Target, the DUF4303 domain-containing protein of Acinetobacter baumannii: MDKQFVIEKIKEALIEAFNTVRHKQPEINFCAYGLYSDADAITICPAQNSCIHLNKMIENDPDDKEYYRWSPSEWSHESKGGESFKEISLYLRANAELIKSSDEYDQFKFDVYQSSILALKSLKEESFFLIWIGMV

Starting nanobody, numbered sequentially along its chain: QVQLVESGGGLVQPGGSLRLSCVDSRSIAGILMMNWYRQAPGKERELVAALLGSSYTVYADSVKGRFTISRDNAKNTVYLQMRDLKPEDTAVYYCNLISSDNYGNPPWGQGTQVTVSS

Predicted structure:
Amino acid sequence: MDKQFVIEKIKEALIEAFNTVRHKQPEINFCAYGLYSDADAITICPAQNSCIHLNKMIENDPDDKEYYRWSPSEWSHESKGGESFKEISLYLRANAELIKSSDEYDQFKFDVYQSSILALKSLKEESFFLIWIGMV
Amino acid sequence: QVQLVESGGGLVQPGGSLRLSCVDSRSIAGILMMNWYRQAPGKERELVAALLGSSYTVYADSVKGRFTISRDNAKNTVYLQMRDLKPEDTAVYYCNLISSDNYGNPPWGQGTQVTVSS
Repeated sequence: MDKQFVIEKIKEALIEAFNTVRHKQPEINFCAYGLYSDADAITICPAQNSCIHLNKMIENDPDDKEYYRWSPSEWSHESKGGESFKEISLYLRANAELIKSSDEYDQFKFDVYQSSILALKSLKEESFFLIWIGMV
Repeated sequence: QVQLVESGGGLVQPGGSLRLSCVDSRSIAGILMMNWYRQAPGKERELVAALLGSSYTVYADSVKGRFTISRDNAKNTVYLQMRDLKPEDTAVYYCNLISSDNYGNPPWGQGTQVTVSS
């Protein structure tokens, strides 16, 4: 797997996905941006959470506030803009199909997660994101 | 009606070369990923080569440096150039073209037989 290629493709896909949501809903204030994957690390999906939605979920269930903060399945914009990630997910799937051992697969998963984190951090350093970001 | 047709297989001696072709009745310009798989008797189908868009390639270790995947949009054709063929390359070769509209269930052709006899 070419990690530098993966990092650049994730950055491009994030920019496209996030700008698509911003153009459709410019009135929404987002307070969380993230990526999530499946158990095999062969898909990458974007997620965003609005500040209003997060606050509403916490107000309704304050004992689980960290769950709502860090669980993209509870976010307002889970997988919105995911079309831009189809190409990189196909690349990951092709690389995963060539792996024969569990040790190599664990390294592949680590490399996918590390590349995703580096792409998010790079965009944050470029001031694309002004709030917290993460990978789950 | 959409059909994938693989061709270019045959009988070849070890060290020989073949070029496989995969033709789709539709334009290949919108294809996200182009794959070649192979299946030897008694084995599962395995990925041999993949082309992401027009630029990035993935190869199985067993074929690196010997096989080259490419595309010709004007002819709606995907190629697998095979060089320095070995007996272990004997298999039926299948192409598989993934687009946005068939992303989860891309079609398969009938394949083309490659036999490397020593």

All structures and binding outcomes described here were computed from models of the complex, not measured.

## Candidate 1: L52Y/Y56F/I98N

In the starting nanobody, the first parent, CDR2 residue L52 lay against target F5, E87 and Y91, its neighbor Y56 against target F5, and CDR3 residue I98 against target L90. The predicted outcome of L52Y/Y56F/I98N was a large loss of affinity, and the parent was kept. The variant had no reliable pose. Crowding at position 52 or a polar amide beside the target's leucine could have been responsible, but the three mutations could not be separated.

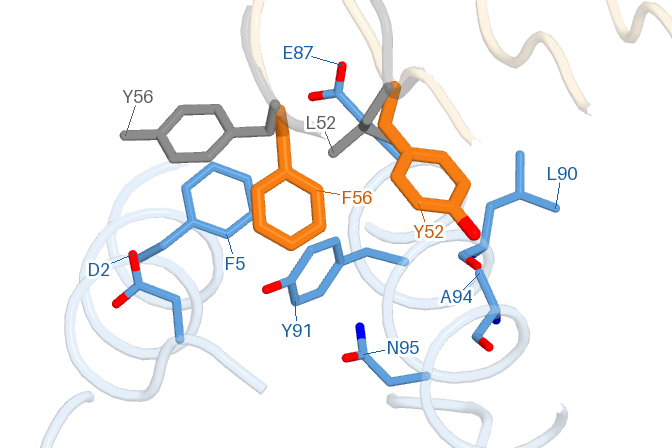
L52Y and Y56F on the parent's pose near target F5, E87 and Y91, with old side chains gray, new ones orange and target residues blue. Dashes in these pictures mark polar contacts in a single prediction; some don't hold up in repeat predictions, and the text doesn't count them.

## Candidate 2: Y103F

Y103 in CDR3 packed against target K86 and L90 and formed a hydrogen bond to the K86 backbone. The Y103F variant was predicted to be a far worse binder than the parent and was dropped. It could not be placed on the target with confidence. Phenylalanine keeps the ring and lacks only the hydroxyl, so that polar tip appeared to matter in this parent.

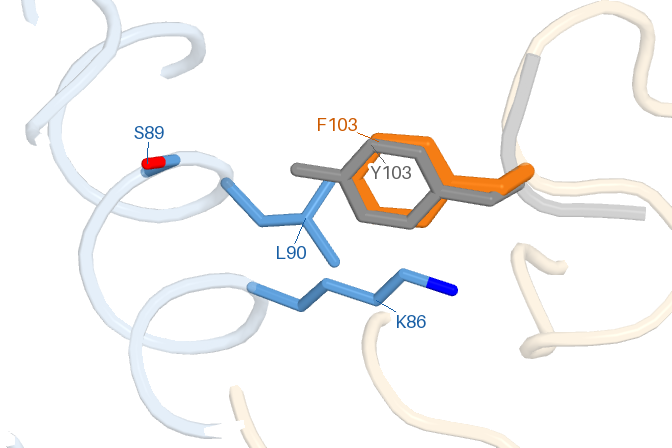
Y103F beside target K86, S89 and L90.

## Candidate 3: I98V

The binder's I98 contributed a hydrophobic contact with target L90. Applied to the parent, I98V was computed to be roughly neutral for binding and was not adopted. Valine still reached L90, although contacts elsewhere lapsed, between binder M33 and target A94 and between binder S100 and target E83. A slightly shorter branched side chain apparently sufficed here.

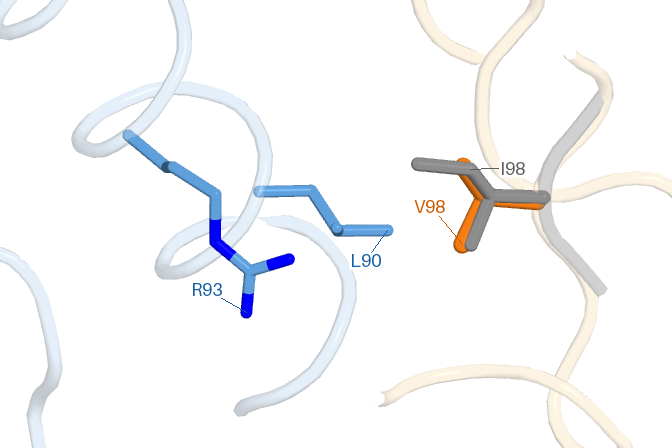
I98V with target L90 and R93.

## Candidate 4: Y103I

Y103I put an aliphatic side chain in place of the CDR3 tyrosine that engaged target K86 and L90. Its predicted effect was to reduce binding sharply, leaving the parent in place. No dependable binding mode emerged. Together with Y103F, this suggested that hydrophobicity alone could not substitute for tyrosine's reach and polar end.

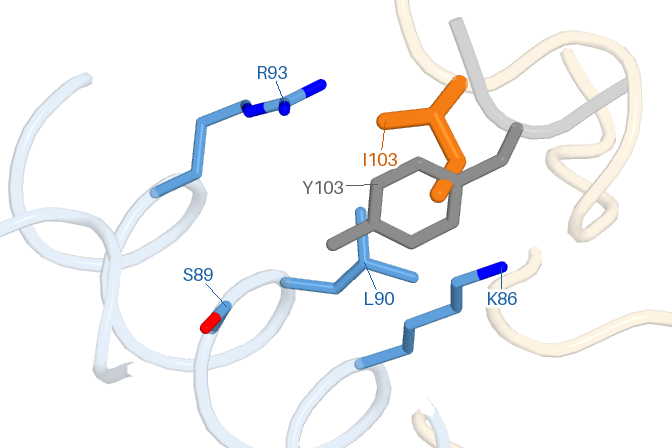
Y103I among target K86, S89, L90 and R93.

## Candidate 5: G104Y

G104, the next residue in CDR3, had no steady contact with the target. Modeling suggested that, upon G104Y, the binder gained affinity, and the variant became the parent. The new tyrosine made no steady contact either, so direct interactions did not explain the gain. Replacing a flexible glycine may have restricted the loop to shapes that suited the target.

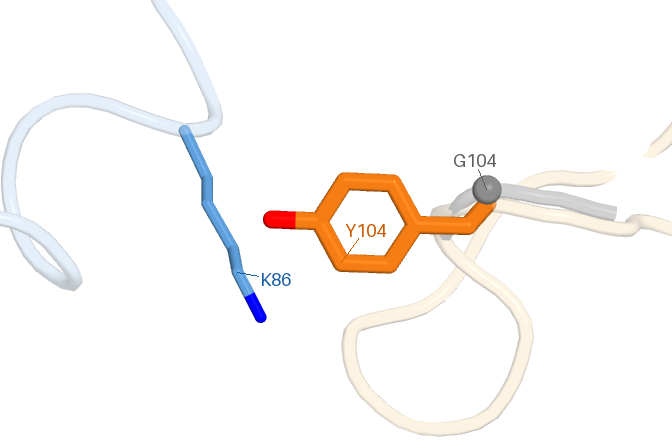
G104Y with target K86.

## Candidate 6: Y56N/V58E/Y103E

In the new parent, Y56 touched target F5, V58 in CDR2 touched target Y91 and N95, and Y103 retained its packing and hydrogen bond at target K86, along with its contact to L90. For Y56N/V58E/Y103E, the prediction was a steep fall in affinity, and the mutations were discarded. The pose was uncertain. Exchanging three packing residues for polar or charged ones probably removed too much nonpolar surface, though no single mutation could be blamed.

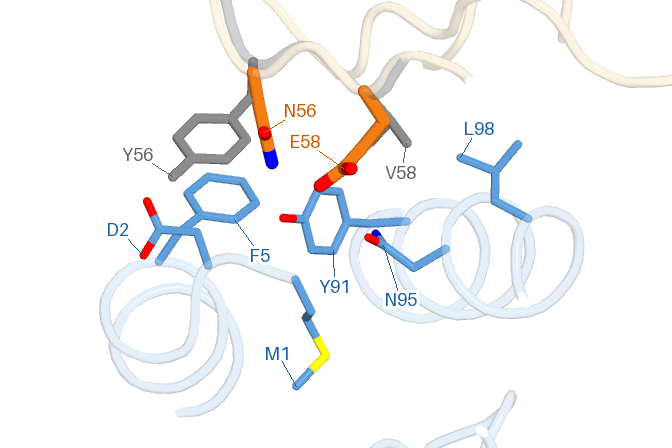
V58E and Y56N on the parent's pose near target F5, Y91 and N95.

## Candidate 7: Y56R

Y56R replaced the CDR2 ring that rested on target F5 with a long, positively charged side chain. The variant was modeled as a much poorer binder than the parent, which was retained. Without a trustworthy pose, the cause remained unclear. In these surroundings, arginine apparently failed to make up for the lost aromatic contact.

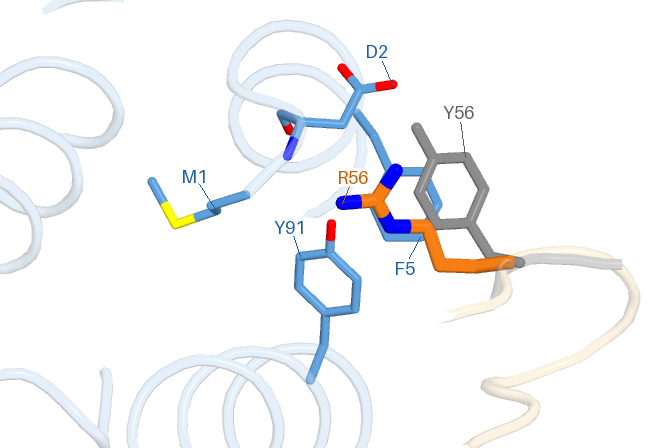
Y56R on the parent's pose near target D2, F5 and Y91.

## Candidate 8: L32K/L52D/V58I

L32 in CDR1 packed against target L90, L52 against target F5, E87 and Y91, and V58 against target Y91 and N95. Introduced into the parent, L32K/L52D/V58I was predicted to disfavor binding strongly and was set aside. The model gave no convincing complex. Two leucines had become charged, and an aspartate at 52 might have been both poorly solvated and repelled by target E87. The result said little about the conservative V58I itself.

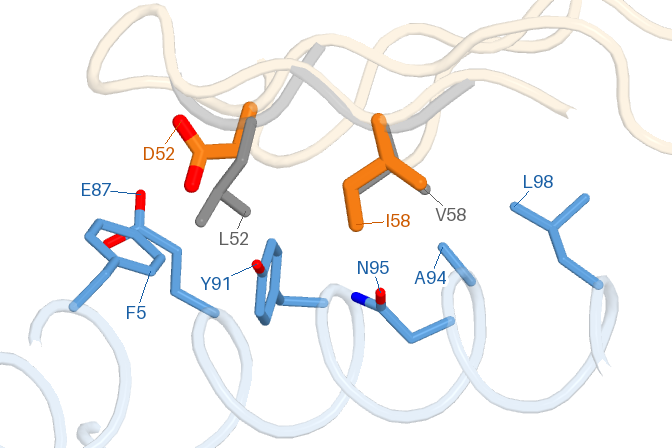
L52D and V58I on the parent's pose near target F5, E87, Y91 and N95.

## Candidate 9: V58S

V58S placed a small polar residue where the binder's valine met target Y91 and N95. The computed effect was to reduce binding, and the parent stood. Serine formed a hydrogen bond to N95 but no longer packed against Y91, while binder E46 gained a salt bridge with target K100. The two new polar interactions seemed not to repay the loss of nonpolar contact with the ring.

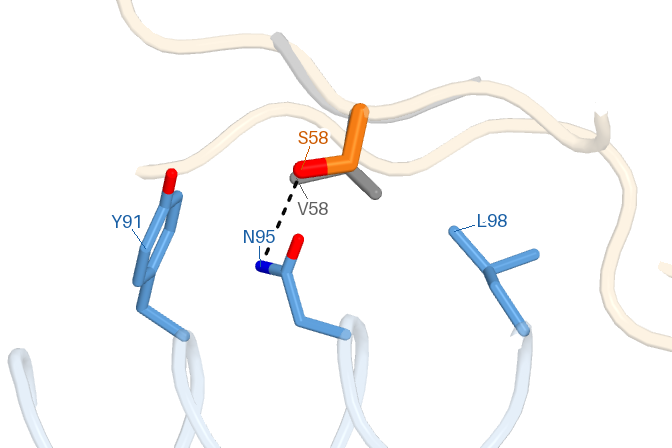
V58S with target Y91, N95 and L98.

## Candidate 10: A29P

A29 in CDR1 made no lasting contact with the target. According to the modeling, the binder retained about the same affinity upon A29P, and the mutation was not carried forward. Proline also stayed off the target. In CDR3, Y103 lost its hydrogen bond to the target's K86 backbone while the S100 backbone gained one to K86, an exchange that may have roughly balanced.

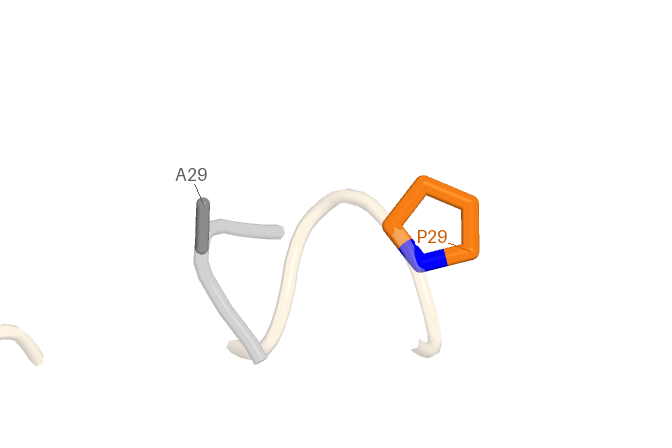
A29P, with the parent laid onto the new pose and no target residue close enough to be drawn.

## Candidate 11: M34T/Y56R/V58I

M34 in CDR1 had no steady target contact, whereas Y56 lay against target F5 and V58 against target Y91 and N95. The predicted outcome of M34T/Y56R/V58I was a gain of affinity, and this variant became the parent. R56 formed a salt bridge with target D2 and packed against both F5 and Y91. I58 packed against Y91, and T34 stayed out of contact. Binder Y103 lost its hydrogen bond to the target's K86 backbone.

Arginine can lay its long side chain along aromatic rings while its charged end meets a carboxylate, which plausibly suited this patch. Yet Y56R alone had fared badly, so its value apparently depended on I58, T34 or both.

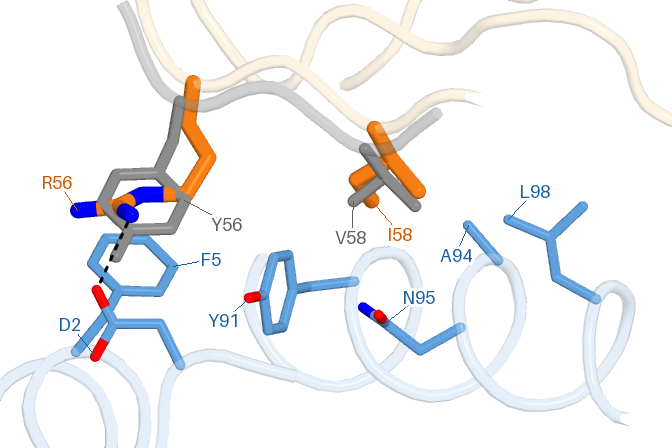
V58I and Y56R with target D2, F5 and Y91.

## Candidate 12: I58T/S100Y/Y103W

The parent's I58 now packed against target Y91, and Y103 against target K86 and L90. S100 in CDR3 formed one hydrogen bond to target E83 and another, through its backbone, to K86. The I58T/S100Y/Y103W variant was predicted to bind far less well than the parent and was not pursued. Its placement was unresolved. Two larger rings may have crowded CDR3, and threonine offered Y91 less nonpolar surface, but the contributions could not be told apart.

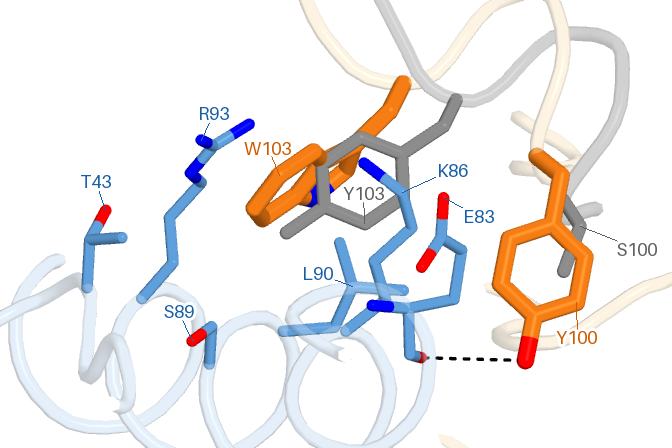
Y103W and S100Y near target E83, K86 and L90.

## Candidate 13: Y103E

Y103E put a carboxylate in place of the binder ring lying against target K86 and L90. Applied to the parent, it disfavored binding in the model and was rejected. The glutamate made no steady target contact, not even a salt bridge with the lysine. Binder L32 gained packing against K86, and the binder's S99 backbone gained a hydrogen bond to it. Since this parent already lacked the Y103 hydrogen bond, the decline suggested that the ring's packing mattered in its own right.

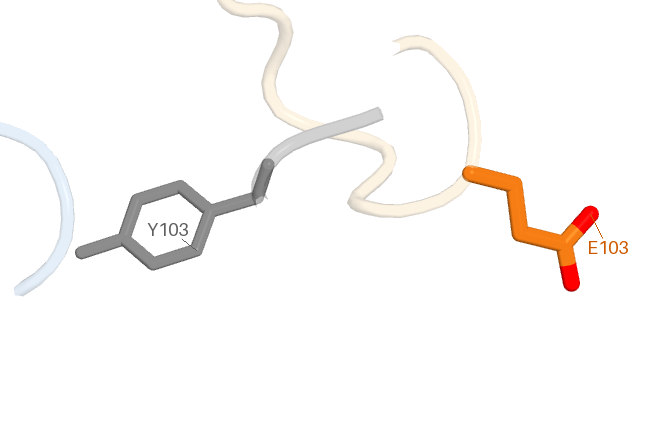
Y103E, with the parent laid onto the new pose and no target residue near enough to appear.

## Candidate 14: L32Y

L32Y enlarged the CDR1 residue that touched target L90. Relative to the parent, it did essentially nothing to predicted binding, so leucine was kept. Tyrosine spread across target K86, E87 and L90. Binder I58 also reached target N95, and Y103 regained its hydrogen bond to the K86 backbone. The site evidently had room for a ring, but the added contacts brought no clear benefit.

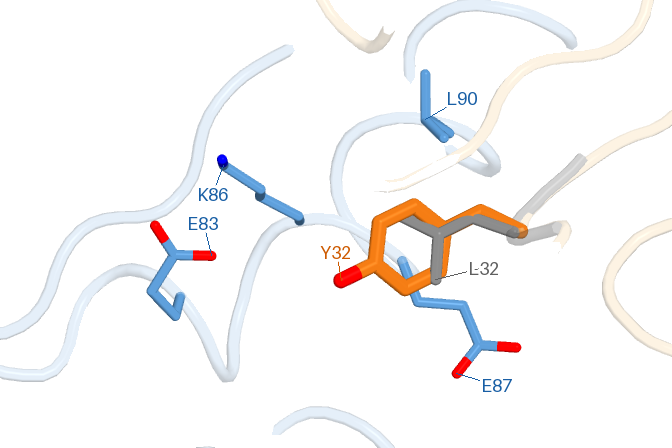
L32Y with target E83, K86, E87 and L90.

## Candidate 15: I58V

I58V restored the original valine opposite target Y91, leaving the binder's T34 and R56 in place. Modeling suggested that the binder lost much of its affinity, and isoleucine stayed. No well-defined pose remained. This reversal isolated a single methylene group and indicated that T34 and R56 were not enough without it. Both single-position comparisons pairing R56 with V58 had gone badly, perhaps because the larger isoleucine helped seat arginine against Y91.

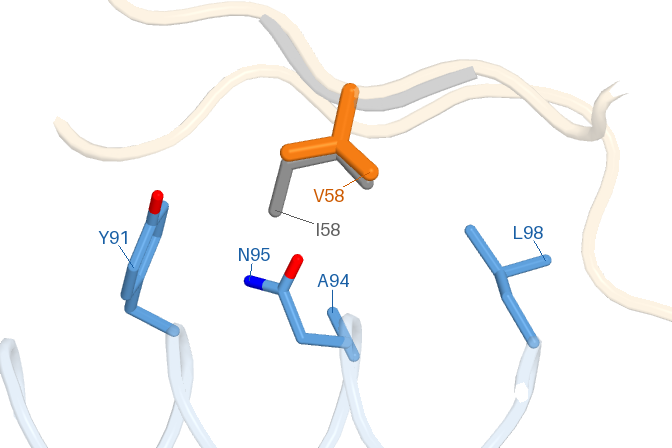
I58V on the parent's pose near target Y91, A94, N95 and L98.

## Candidate 16: L32R/Y59D/Y103S

Binder L32 packed against target L90, Y59 in CDR2 only grazed target L98, and Y103 packed against target K86 and L90. For L32R/Y59D/Y103S, a large loss of affinity was predicted, and the parent was unchanged. R32 lay against K86 and L90, D59 remained marginal at L98, and S103 had no steady contact. Losing the ring at 103 was a plausible cause, although placing arginine beside a lysine could also have contributed.

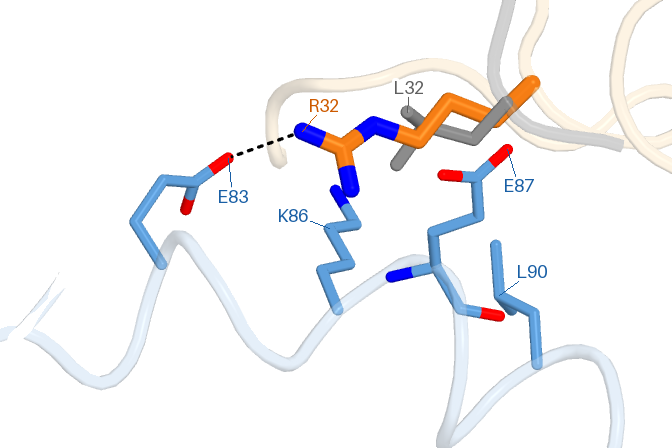
L32R with target E83, K86, E87 and L90.

## Candidate 17: L52R

The binder's L52 sat among target F5, E87 and Y91. The L52R variant was computed to be a far weaker binder than the parent and was not taken up. Despite the possibility of pairing with E87, it found no credible pose. This position between two aromatic residues probably required a compact nonpolar side chain, consistent with the poor showing of the combinations containing L52Y or L52D.

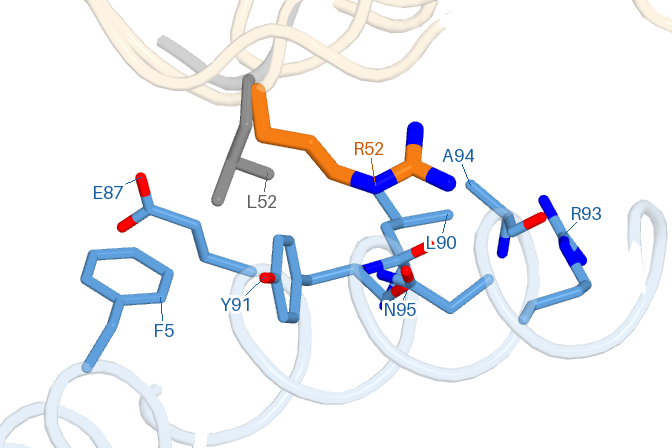
L52R on the parent's pose near target F5, E87, L90 and Y91.

## The resulting design

The best design overall was candidate 11, which carried M34T/Y56R/V58I/G104Y. It was predicted to bind far better than the starting nanobody, with moderate confidence in the modeled interface.

Final sequence: QVQLVESGGGLVQPGGSLRLSCVDSRSIAGILMTNWYRQAPGKERELVAALLGSSRTIYADSVKGRFTISRDNAKNTVYLQMRDLKPEDTAVYYCNLISSDNYYNPPWGQGTQVTVSS

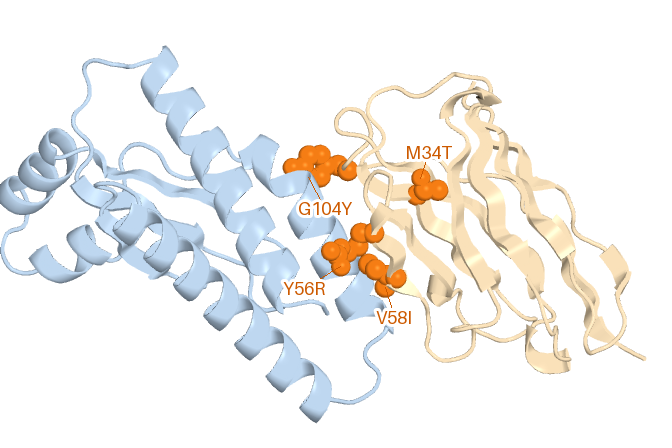
The final complex, with the target pale blue, the binder pale orange and side chains that differ from the start as orange spheres.

## What the target preferred

The predictions favored nonpolar packing on a largely helical surface of the target, supported by a few polar interactions. Around target F5 and Y91, they favored leucine at binder position 52 and the combination of arginine at 56 with isoleucine at 58. That arginine also paired with target D2, but it succeeded only in a design carrying I58 and T34, and the contribution of T34 was never isolated.

Target L90 was covered by binder L32, M33, I98 and Y103. Tyrosine was tolerated at 32 and valine at 98, whereas every design that replaced Y103 was predicted to bind worse. Beside it, tyrosine at 104 was favored over glycine despite making no steady contact. Binder S100 supplied hydrogen bonds to target E83 and K86. In the framework, Y37 bonded to target E97 and L47 packed against target A94 and L98, though neither these two nor M33 was varied.

The predictions argued against charge at 52, against replacing Y103 even with phenylalanine, and against trading the packing at 58 for a small polar side chain or, beside R56, for valine. A nearby opposite charge on the target was not sufficient reason to give up a well-fitted packing residue.